# Loop changes in a nanobody against ribosomal protein bS6m

The nanobody covered a surface of small ribosomal subunit protein bS6m where a helix lies beside a β-strand, presenting nonpolar side chains bordered by charged ones. All structures and binding effects described here were computed, and none was measured.

Target sequence: MPRYELALILKAMQRPETAAALKRTIEALMDRGAIVRDLENLGEKALPYRMSAHNQQHNRGGYFLVDFYAPTTTVESVVEHLSRDIDVIRGNIVKHPLTQELKECEGIVPVPPEEKLYSTKKRRK

Starting nanobody: QLQLVESGGGLVQAGGSMRLSCAASRNIGRYEMGWHRQAPGKQRELVAKIDIFGIDYADSVKGRFTISRDNTKNTVYLQMNSLKVEDTAVYYCAAESLTGKEEYWGQGTQVTVSS

Co-folded model of the target and the binder:
Amino acid sequence: MPRYELALILKAMQRPETAAALKRTIEALMDRGAIVRDLENLGEKALPYRMSAHNQQHNRGGYFLVDFYAPTTTVESVVEHLSRDIDVIRGNIVKHPLTQELKECEGIVPVPPEEKLYSTKKRRK
Amino acid sequence: QLQLVESGGGLVQAGGSMRLSCAASRNIGRYEMGWHRQAPGKQRELVAKIDIFGIDYADSVKGRFTISRDNTKNTVYLQMNSLKVEDTAVYYCAAESLTGKEEYWGQGTQVTVSS
Repeated sequence: MPRYELALILKAMQRPETAAALKRTIEALMDRGAIVRDLENLGEKALPYRMSAHNQQHNRGGYFLVDFYAPTTTVESVVEHLSRDIDVIRGNIVKHPLTQELKECEGIVPVPPEEKLYSTKKRRK
Repeated sequence: QLQLVESGGGLVQAGGSMRLSCAASRNIGRYEMGWHRQAPGKQRELVAKIDIFGIDYADSVKGRFTISRDNTKNTVYLQMNSLKVEDTAVYYCAAESLTGKEEYWGQGTQVTVSS
């Protein structure tokens, strides 16, 4: 299953209401076959501009990251679900960057020098 | 399945300090982690809990106990200071998923506070 990251902005609310909204999001993911790996609370922040959601204007929001595996078909369904949740200002899902695993290698992966580039061209048919 | 293993318990004099550790077999970031205790003949009670939203303590331990976690080591700690005889109990580490559908418990570690 592909790995995704959900960047979630919730309404600025008290802790019980925020927890409930996040719970609904996690349940929606799991009901659609996702396996949640990790949750991160990035904190309540001022929004970069006043955002409208569900006939309300928002100046602040709670930012969360959700790290999960899911079938490819889950992404559109979850985004649609999030768009209907009145406590969600924004929800964006991207594929988790595979380059994170490259950071575990010793330093920078060597880029072939110009001579390797020419060698690669010689090997093409 | 999440496995939880407590350590650090033992015998301590009243007024002393002790640190409990709870090692988890997997990432704990998506769980609400907590310490509970059960004294002989008493019901199990929440001592402290920590999640992505913050920390809560039982009134009986506020100012004396500190919960913390290290997600890179999948470990939760309970620093216990100014220990009292009434703190004597078996201390359990617990994890609960945000949805409430997963709940895991450790086997417990004995803490005995002598006068």

Numbering is sequential along each chain, not by an antibody scheme, and residues are the binder's unless assigned to the target. Initially, R30 in the CDR1 loop lay against target V36 and L39. In CDR2, I52 touched target L22, L39 and F64, F53 rested mainly on the helix, and D56 formed a salt bridge with target R15. L98 and T99 in CDR3 sat farther along the helix. Each round modified the best design so far, called the incumbent.

## Round 1: R30L+T99W

Per the model, binding improved after R30L+T99W, and this variant became the incumbent. L30 gave up arginine's hydrogen bond to the target V36 backbone and lay along target V36, R37 and D38. Position 99 traded target I26 and E27 for K23 and L39. Added nonpolar surface may have outweighed contacts lost elsewhere with target F64 and L22, but neither change was isolated.

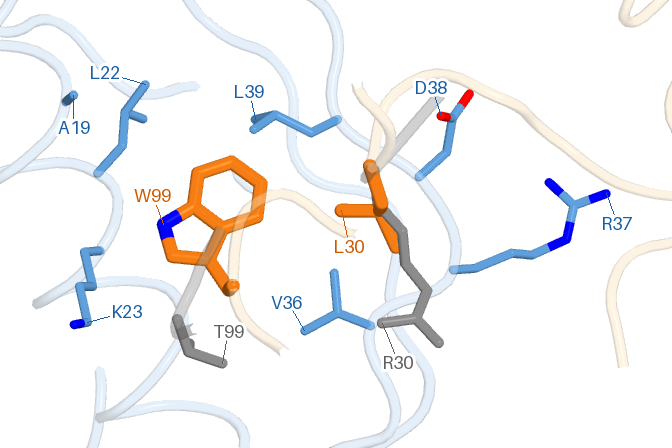
R30L+T99W near target K23 and V36 to L39, with old side chains gray, new ones orange and target residues blue. Dashes in these pictures mark polar contacts in a single prediction; some don't hold up in repeat predictions, and the text doesn't count them.

## Round 2: N27D+G29L+I52T+F53R

The computed verdict on N27D+G29L+I52T+F53R was greatly reduced binding, with no reliable pose. In the incumbent, N27 and the G29 backbone hydrogen-bonded to target D38, while F53 covered target R15, T18, A19 and L22. Placing like charges near target D38 and R15 may have contributed.

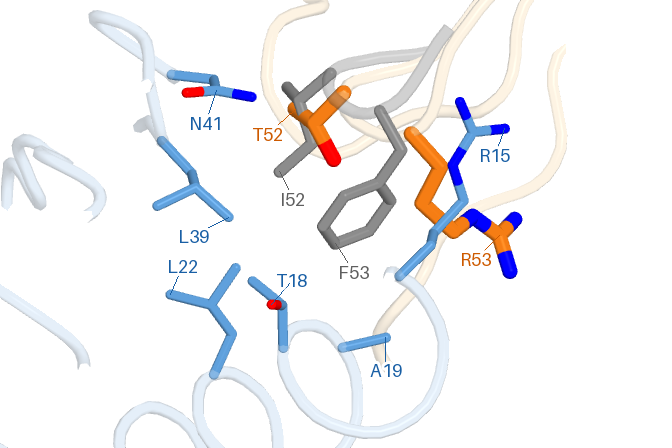
F53R and I52T laid onto the earlier pose, near target R15, L22, L39 and N41.

## Round 3: L30Y+I52S+W99P+G100E

L30Y+I52S+W99P+G100E was expected to lower affinity sharply, and the variant could not be placed with confidence. I52 and W99 had both touched target L39, so shrinking them plausibly uncovered that leucine. L30 had lined the strand, whereas G100 had no steady partner.

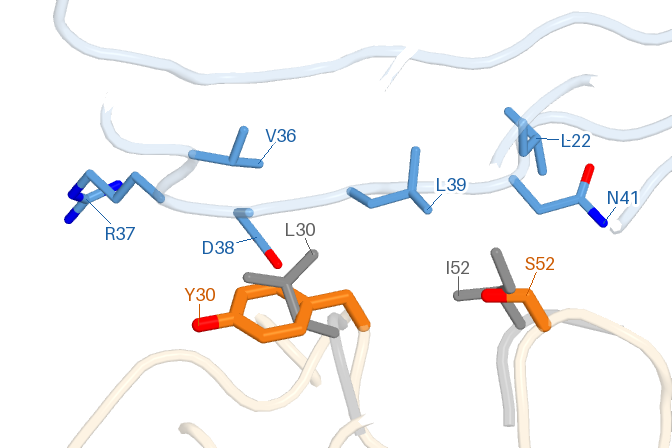
L30Y and I52S laid onto the earlier pose, near target V36 to L39 and N41.

## Round 4: L30Y+I52G+L98I+E102P

Checked against the incumbent, L30Y+I52G+L98I+E102P came out far down in predicted affinity, with no dependable pose. L98 and E102 had lacked steady target contacts. Suspicion therefore fell on the bulkier tyrosine beside the strand and the loss of isoleucine against target L39, although proline could also have distorted CDR3.

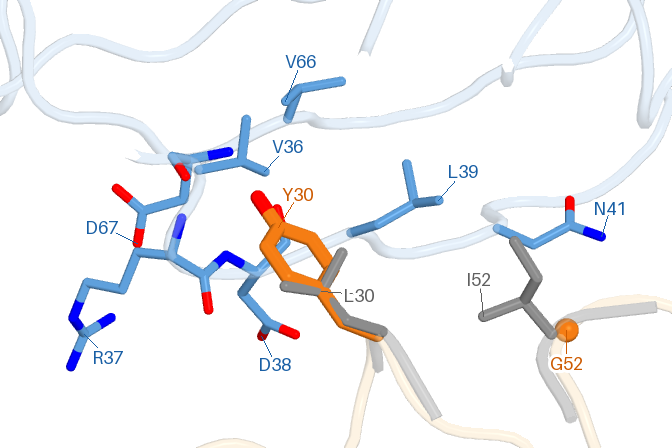
L30Y and I52G laid onto the earlier pose, near target V36 to L39, N41 and V66.

## Round 5: G29M+L30M+F53W+S97D

In the G29M+L30M+F53W+S97D variant, the binder's modelled hold was stronger, and all four changes were carried forward. The pose shifted. M29 lay across target V36, D38 and L39, replacing glycine's backbone hydrogen bond to D38, while position 30 moved from the strand to target L22 and K23. The flexible methionines thus spanned strand and helix, a plausible but unisolated source of the gain.

W53 kept phenylalanine's contacts with target R15 and T18 but not A19 or L22, and D97 had no steady partner. Framework N71 and T72 reached target D38 and R37, respectively, and L98 met target A19.

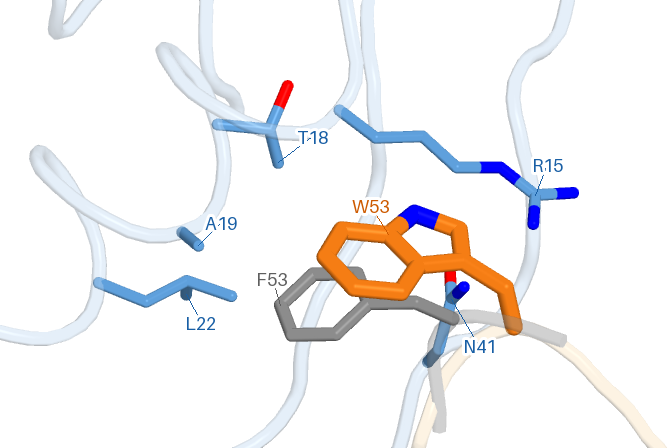
F53W beside target R15, T18, A19 and L22.

## Round 6: M29G+W53F+W99P+K101V

Modelled binding moved steeply downward after M29G+W53F+W99P+K101V, leaving no trustworthy pose. The changes removed M29 from the strand, shrank the ring against target R15 and T18, and replaced the tryptophan on target A19, A20 and K23. K101 had made no steady contact. The loss could not be assigned to any one change.

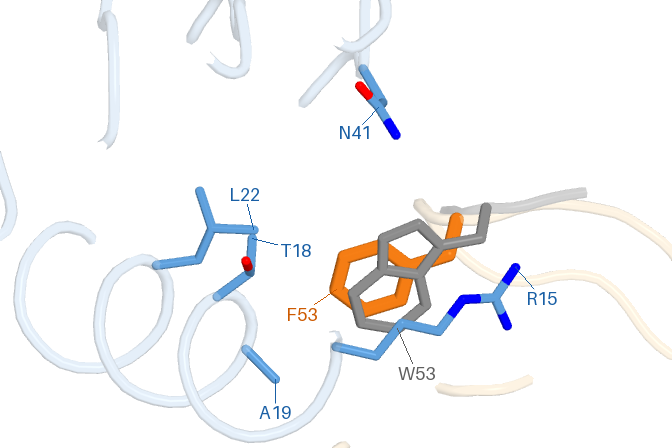
W53F beside target R15, T18, A19 and L22.

## Round 7: W53D

The prediction for W53D was much weaker binding, and no convincing pose emerged. Tryptophan had rested against target R15 and T18. Aspartate might in principle pair with that arginine, but the result suggested that a broad aromatic face mattered more here than an opposite charge.

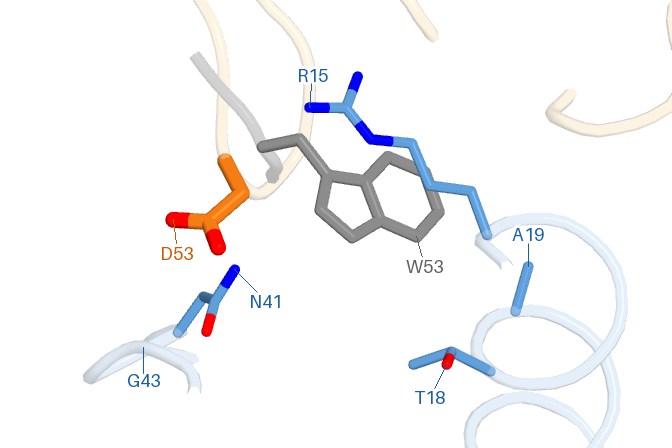
W53D laid onto the earlier pose, near target R15, T18 and A19.

## Round 8: M29V+M30R+I52T+W99L

M29V+M30R+I52T+W99L was expected to cost a great deal of affinity, and its placement was uncertain. Valine shortened the side chain on the strand, and arginine brought positive charge to a position beside target K23. Either could have hurt, as could the smaller residues at 52, near target N41, and 99, on the helix.

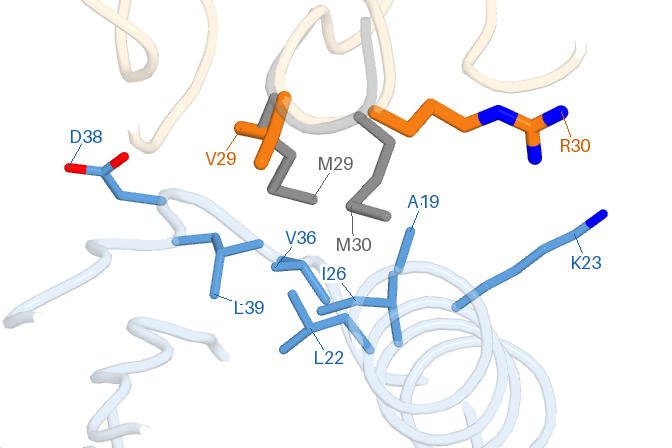
M29V and M30R laid onto the earlier pose, near target L22, K23, V36 and L39.

## Round 9: W99T

W99T registered a rise in predicted affinity and became the incumbent. Tryptophan had leaned on target A19, A20 and K23, whereas threonine only grazed the two alanines. Meanwhile, M29 gained contact with target R37. The large ring had arrived in an improved design, but after the pose shifted it may have hindered the seating of CDR1.

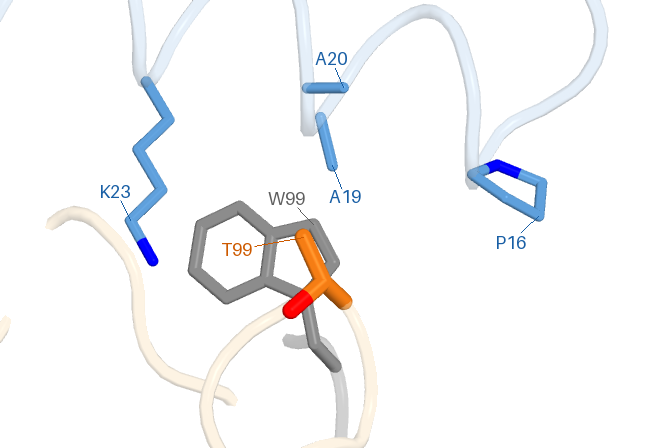
W99T beside target P16, A19, A20 and K23.

## Round 10: M30G

With M30G, the predicted hold on the target was far weaker, and no pose was reliable. M30 had covered target A19, L22 and K23. Glycine removed that side chain and added backbone freedom, so the result suggested that methionine anchored CDR1 to the helix.

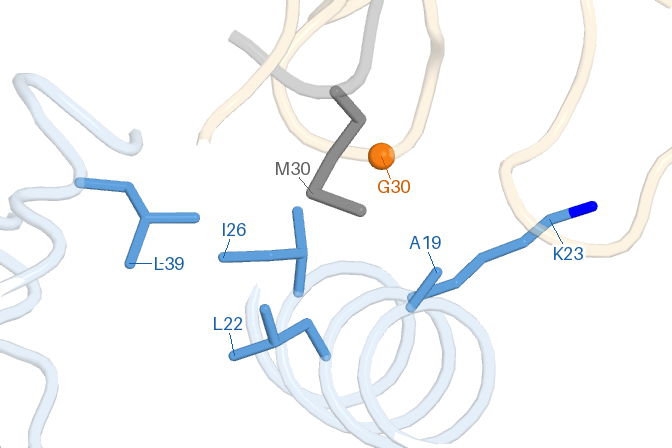
M30G beside target A19, L22, K23 and I26.

## Round 11: K101E

Per the model, K101E moved binding neither appreciably up nor down, and the incumbent stayed. Neither lysine nor glutamate at this CDR3 position made steady contact with the target, which probably explained why a charge reversal was tolerated.

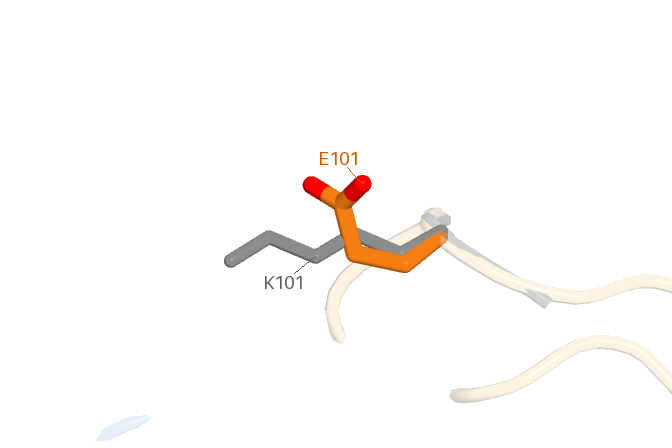
K101E, with no target residue close enough to be drawn.

## Round 12: M29P

The computed verdict on M29P was reduced binding. Methionine had stretched along target V36 to L39, while proline reached only D38. M30 also lost target L22. New contacts from I52, L98 and T99 apparently did not compensate for the shorter reach along the strand.

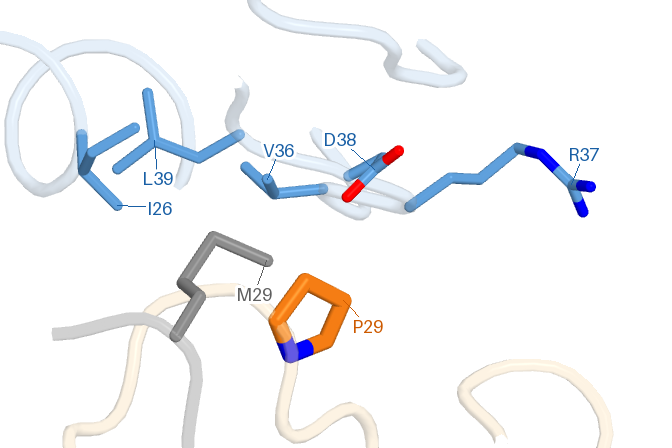
M29P beside target V36, R37, D38 and L39.

## Round 13: M29G+W53F

M29G+W53F was expected to lower affinity greatly. G29 merely brushed target D38 and L39, and M30 lost target L22 and K23. Yet F53 touched more of the helix than tryptophan had and formed a backbone hydrogen bond with target R15, while I52 gained target L39 and F64. The contacts pointed to weakened CDR1 packing as the likelier cause, though the two changes were not separated.

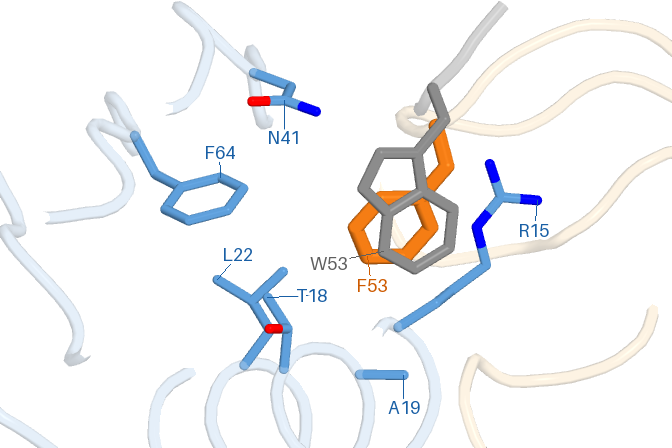
W53F beside target R15, T18, A19, L22 and F64.

## Round 14: I52Q

I52Q showed a steep drop in predicted affinity and gave no dependable pose. The only steady contact of I52 had been a backbone hydrogen bond to target N41, which glutamine could also make, so the contacts did not explain the loss. A polar amide may have been ill suited to nearby target L39 and F64.

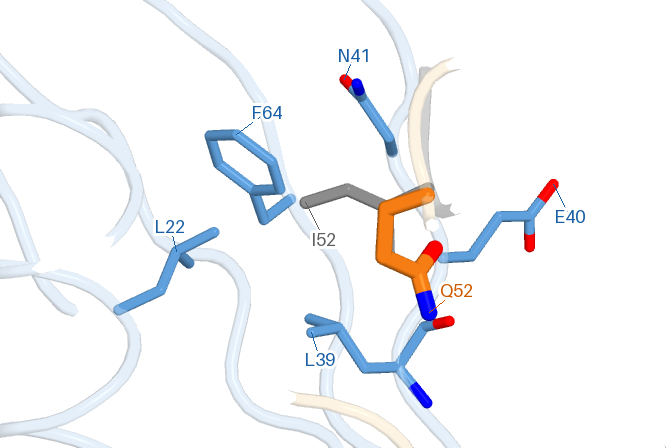
I52Q beside target L22, L39, N41 and F64.

## Round 15: W53Q

In the W53Q variant, the modelled grip was much weaker, and the binder could not be confidently positioned. Neutral glutamine, like aspartate earlier, failed to replace the ring against target R15 and T18. This implicated the loss of aromatic surface rather than negative charge alone.

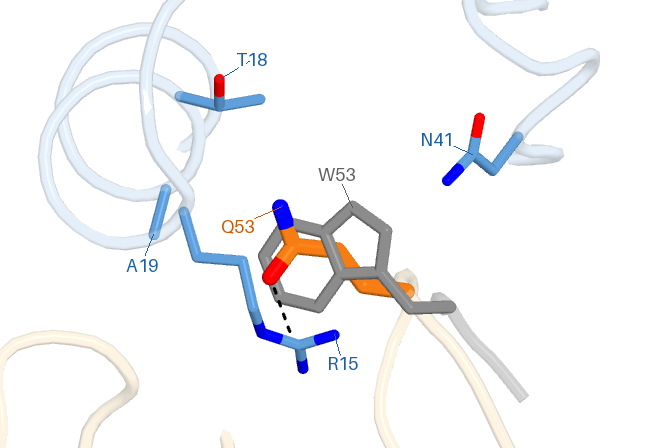
W53Q beside target R15, T18 and A19.

## Round 16: M29H+M30D+L98P+T99E

Computed binding fell far below the incumbent's after M29H+M30D+L98P+T99E, with no credible pose. Polar residues replaced the methionines on strand and helix, plausibly undoing their packing. Proline also replaced the leucine on target A19, and glutamate added charge where T99 had skimmed target A19 and A20.

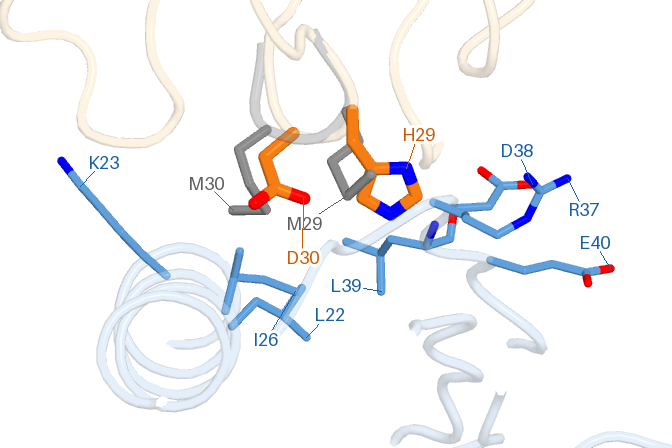
M29H and M30D laid onto the earlier pose, near target L22, K23, D38 and L39.

## Round 17: M29G+M33W

The prediction for M29G+M33W was greatly reduced binding. The pose shifted, G29 only grazed target V36, and M30 again lost target L22 and K23. Gains elsewhere, including a salt bridge from R69 to target D38, did not compensate. The pattern echoed round 13, although W33, which like M33 made no steady contact, might have disturbed the nanobody itself.

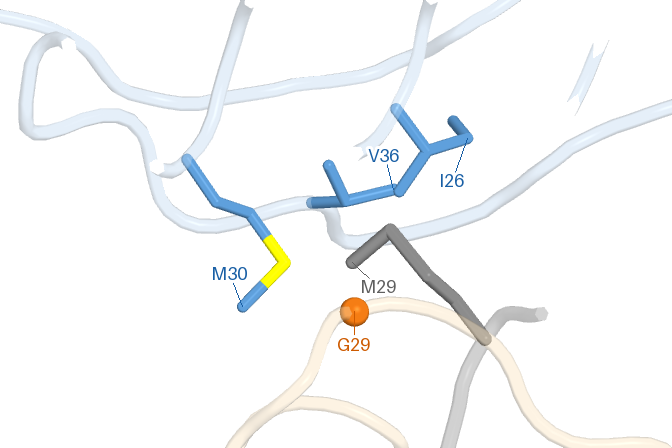
M29G with the old binder laid onto the new pose, near the target's I26, M30 and V36.

## The resulting design and what the target wants

The best design came from round 9 and differed from the start by G29M+R30M+F53W+S97D. It was predicted to bind far better than the starting nanobody, with moderate confidence in its interface.

Final sequence: QLQLVESGGGLVQAGGSMRLSCAASRNIMMYEMGWHRQAPGKQRELVAKIDIWGIDYADSVKGRFTISRDNTKNTVYLQMNSLKVEDTAVYYCAAEDLTGKEEYWGQGTQVTVSS

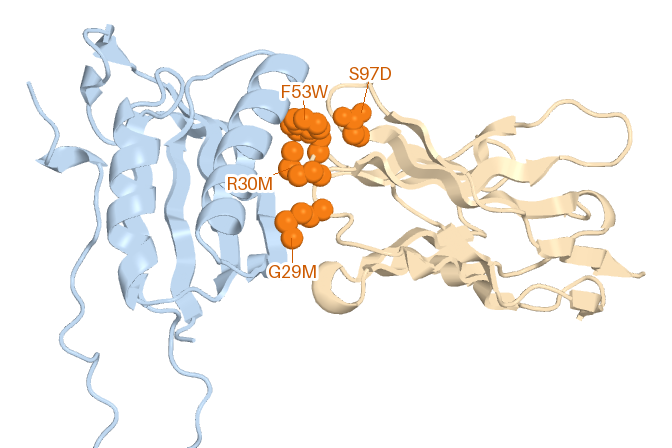
The final complex, with the target pale blue, the binder pale orange and side chains that differ from the start as orange spheres.

The predictions favored long, flexible, nonpolar side chains at positions 29 and 30, one lying along target V36 to L39 and the other against target A19, L22 and K23. They also favored an aromatic ring at 53, against target R15 and T18, and isoleucine at 52, with its backbone bonded to target N41. Supporting contacts came from N71 and T72 on the strand, L98 on target A19, and a salt bridge from D97 to target K23 in the final model, though none was tested alone.

The computed results argued against shortening either methionine or placing polar residues at 52 or 53, even an acid near the target's arginine. In the final pose, threonine was preferred to bulky tryptophan at 99, while position 101 tolerated either charge.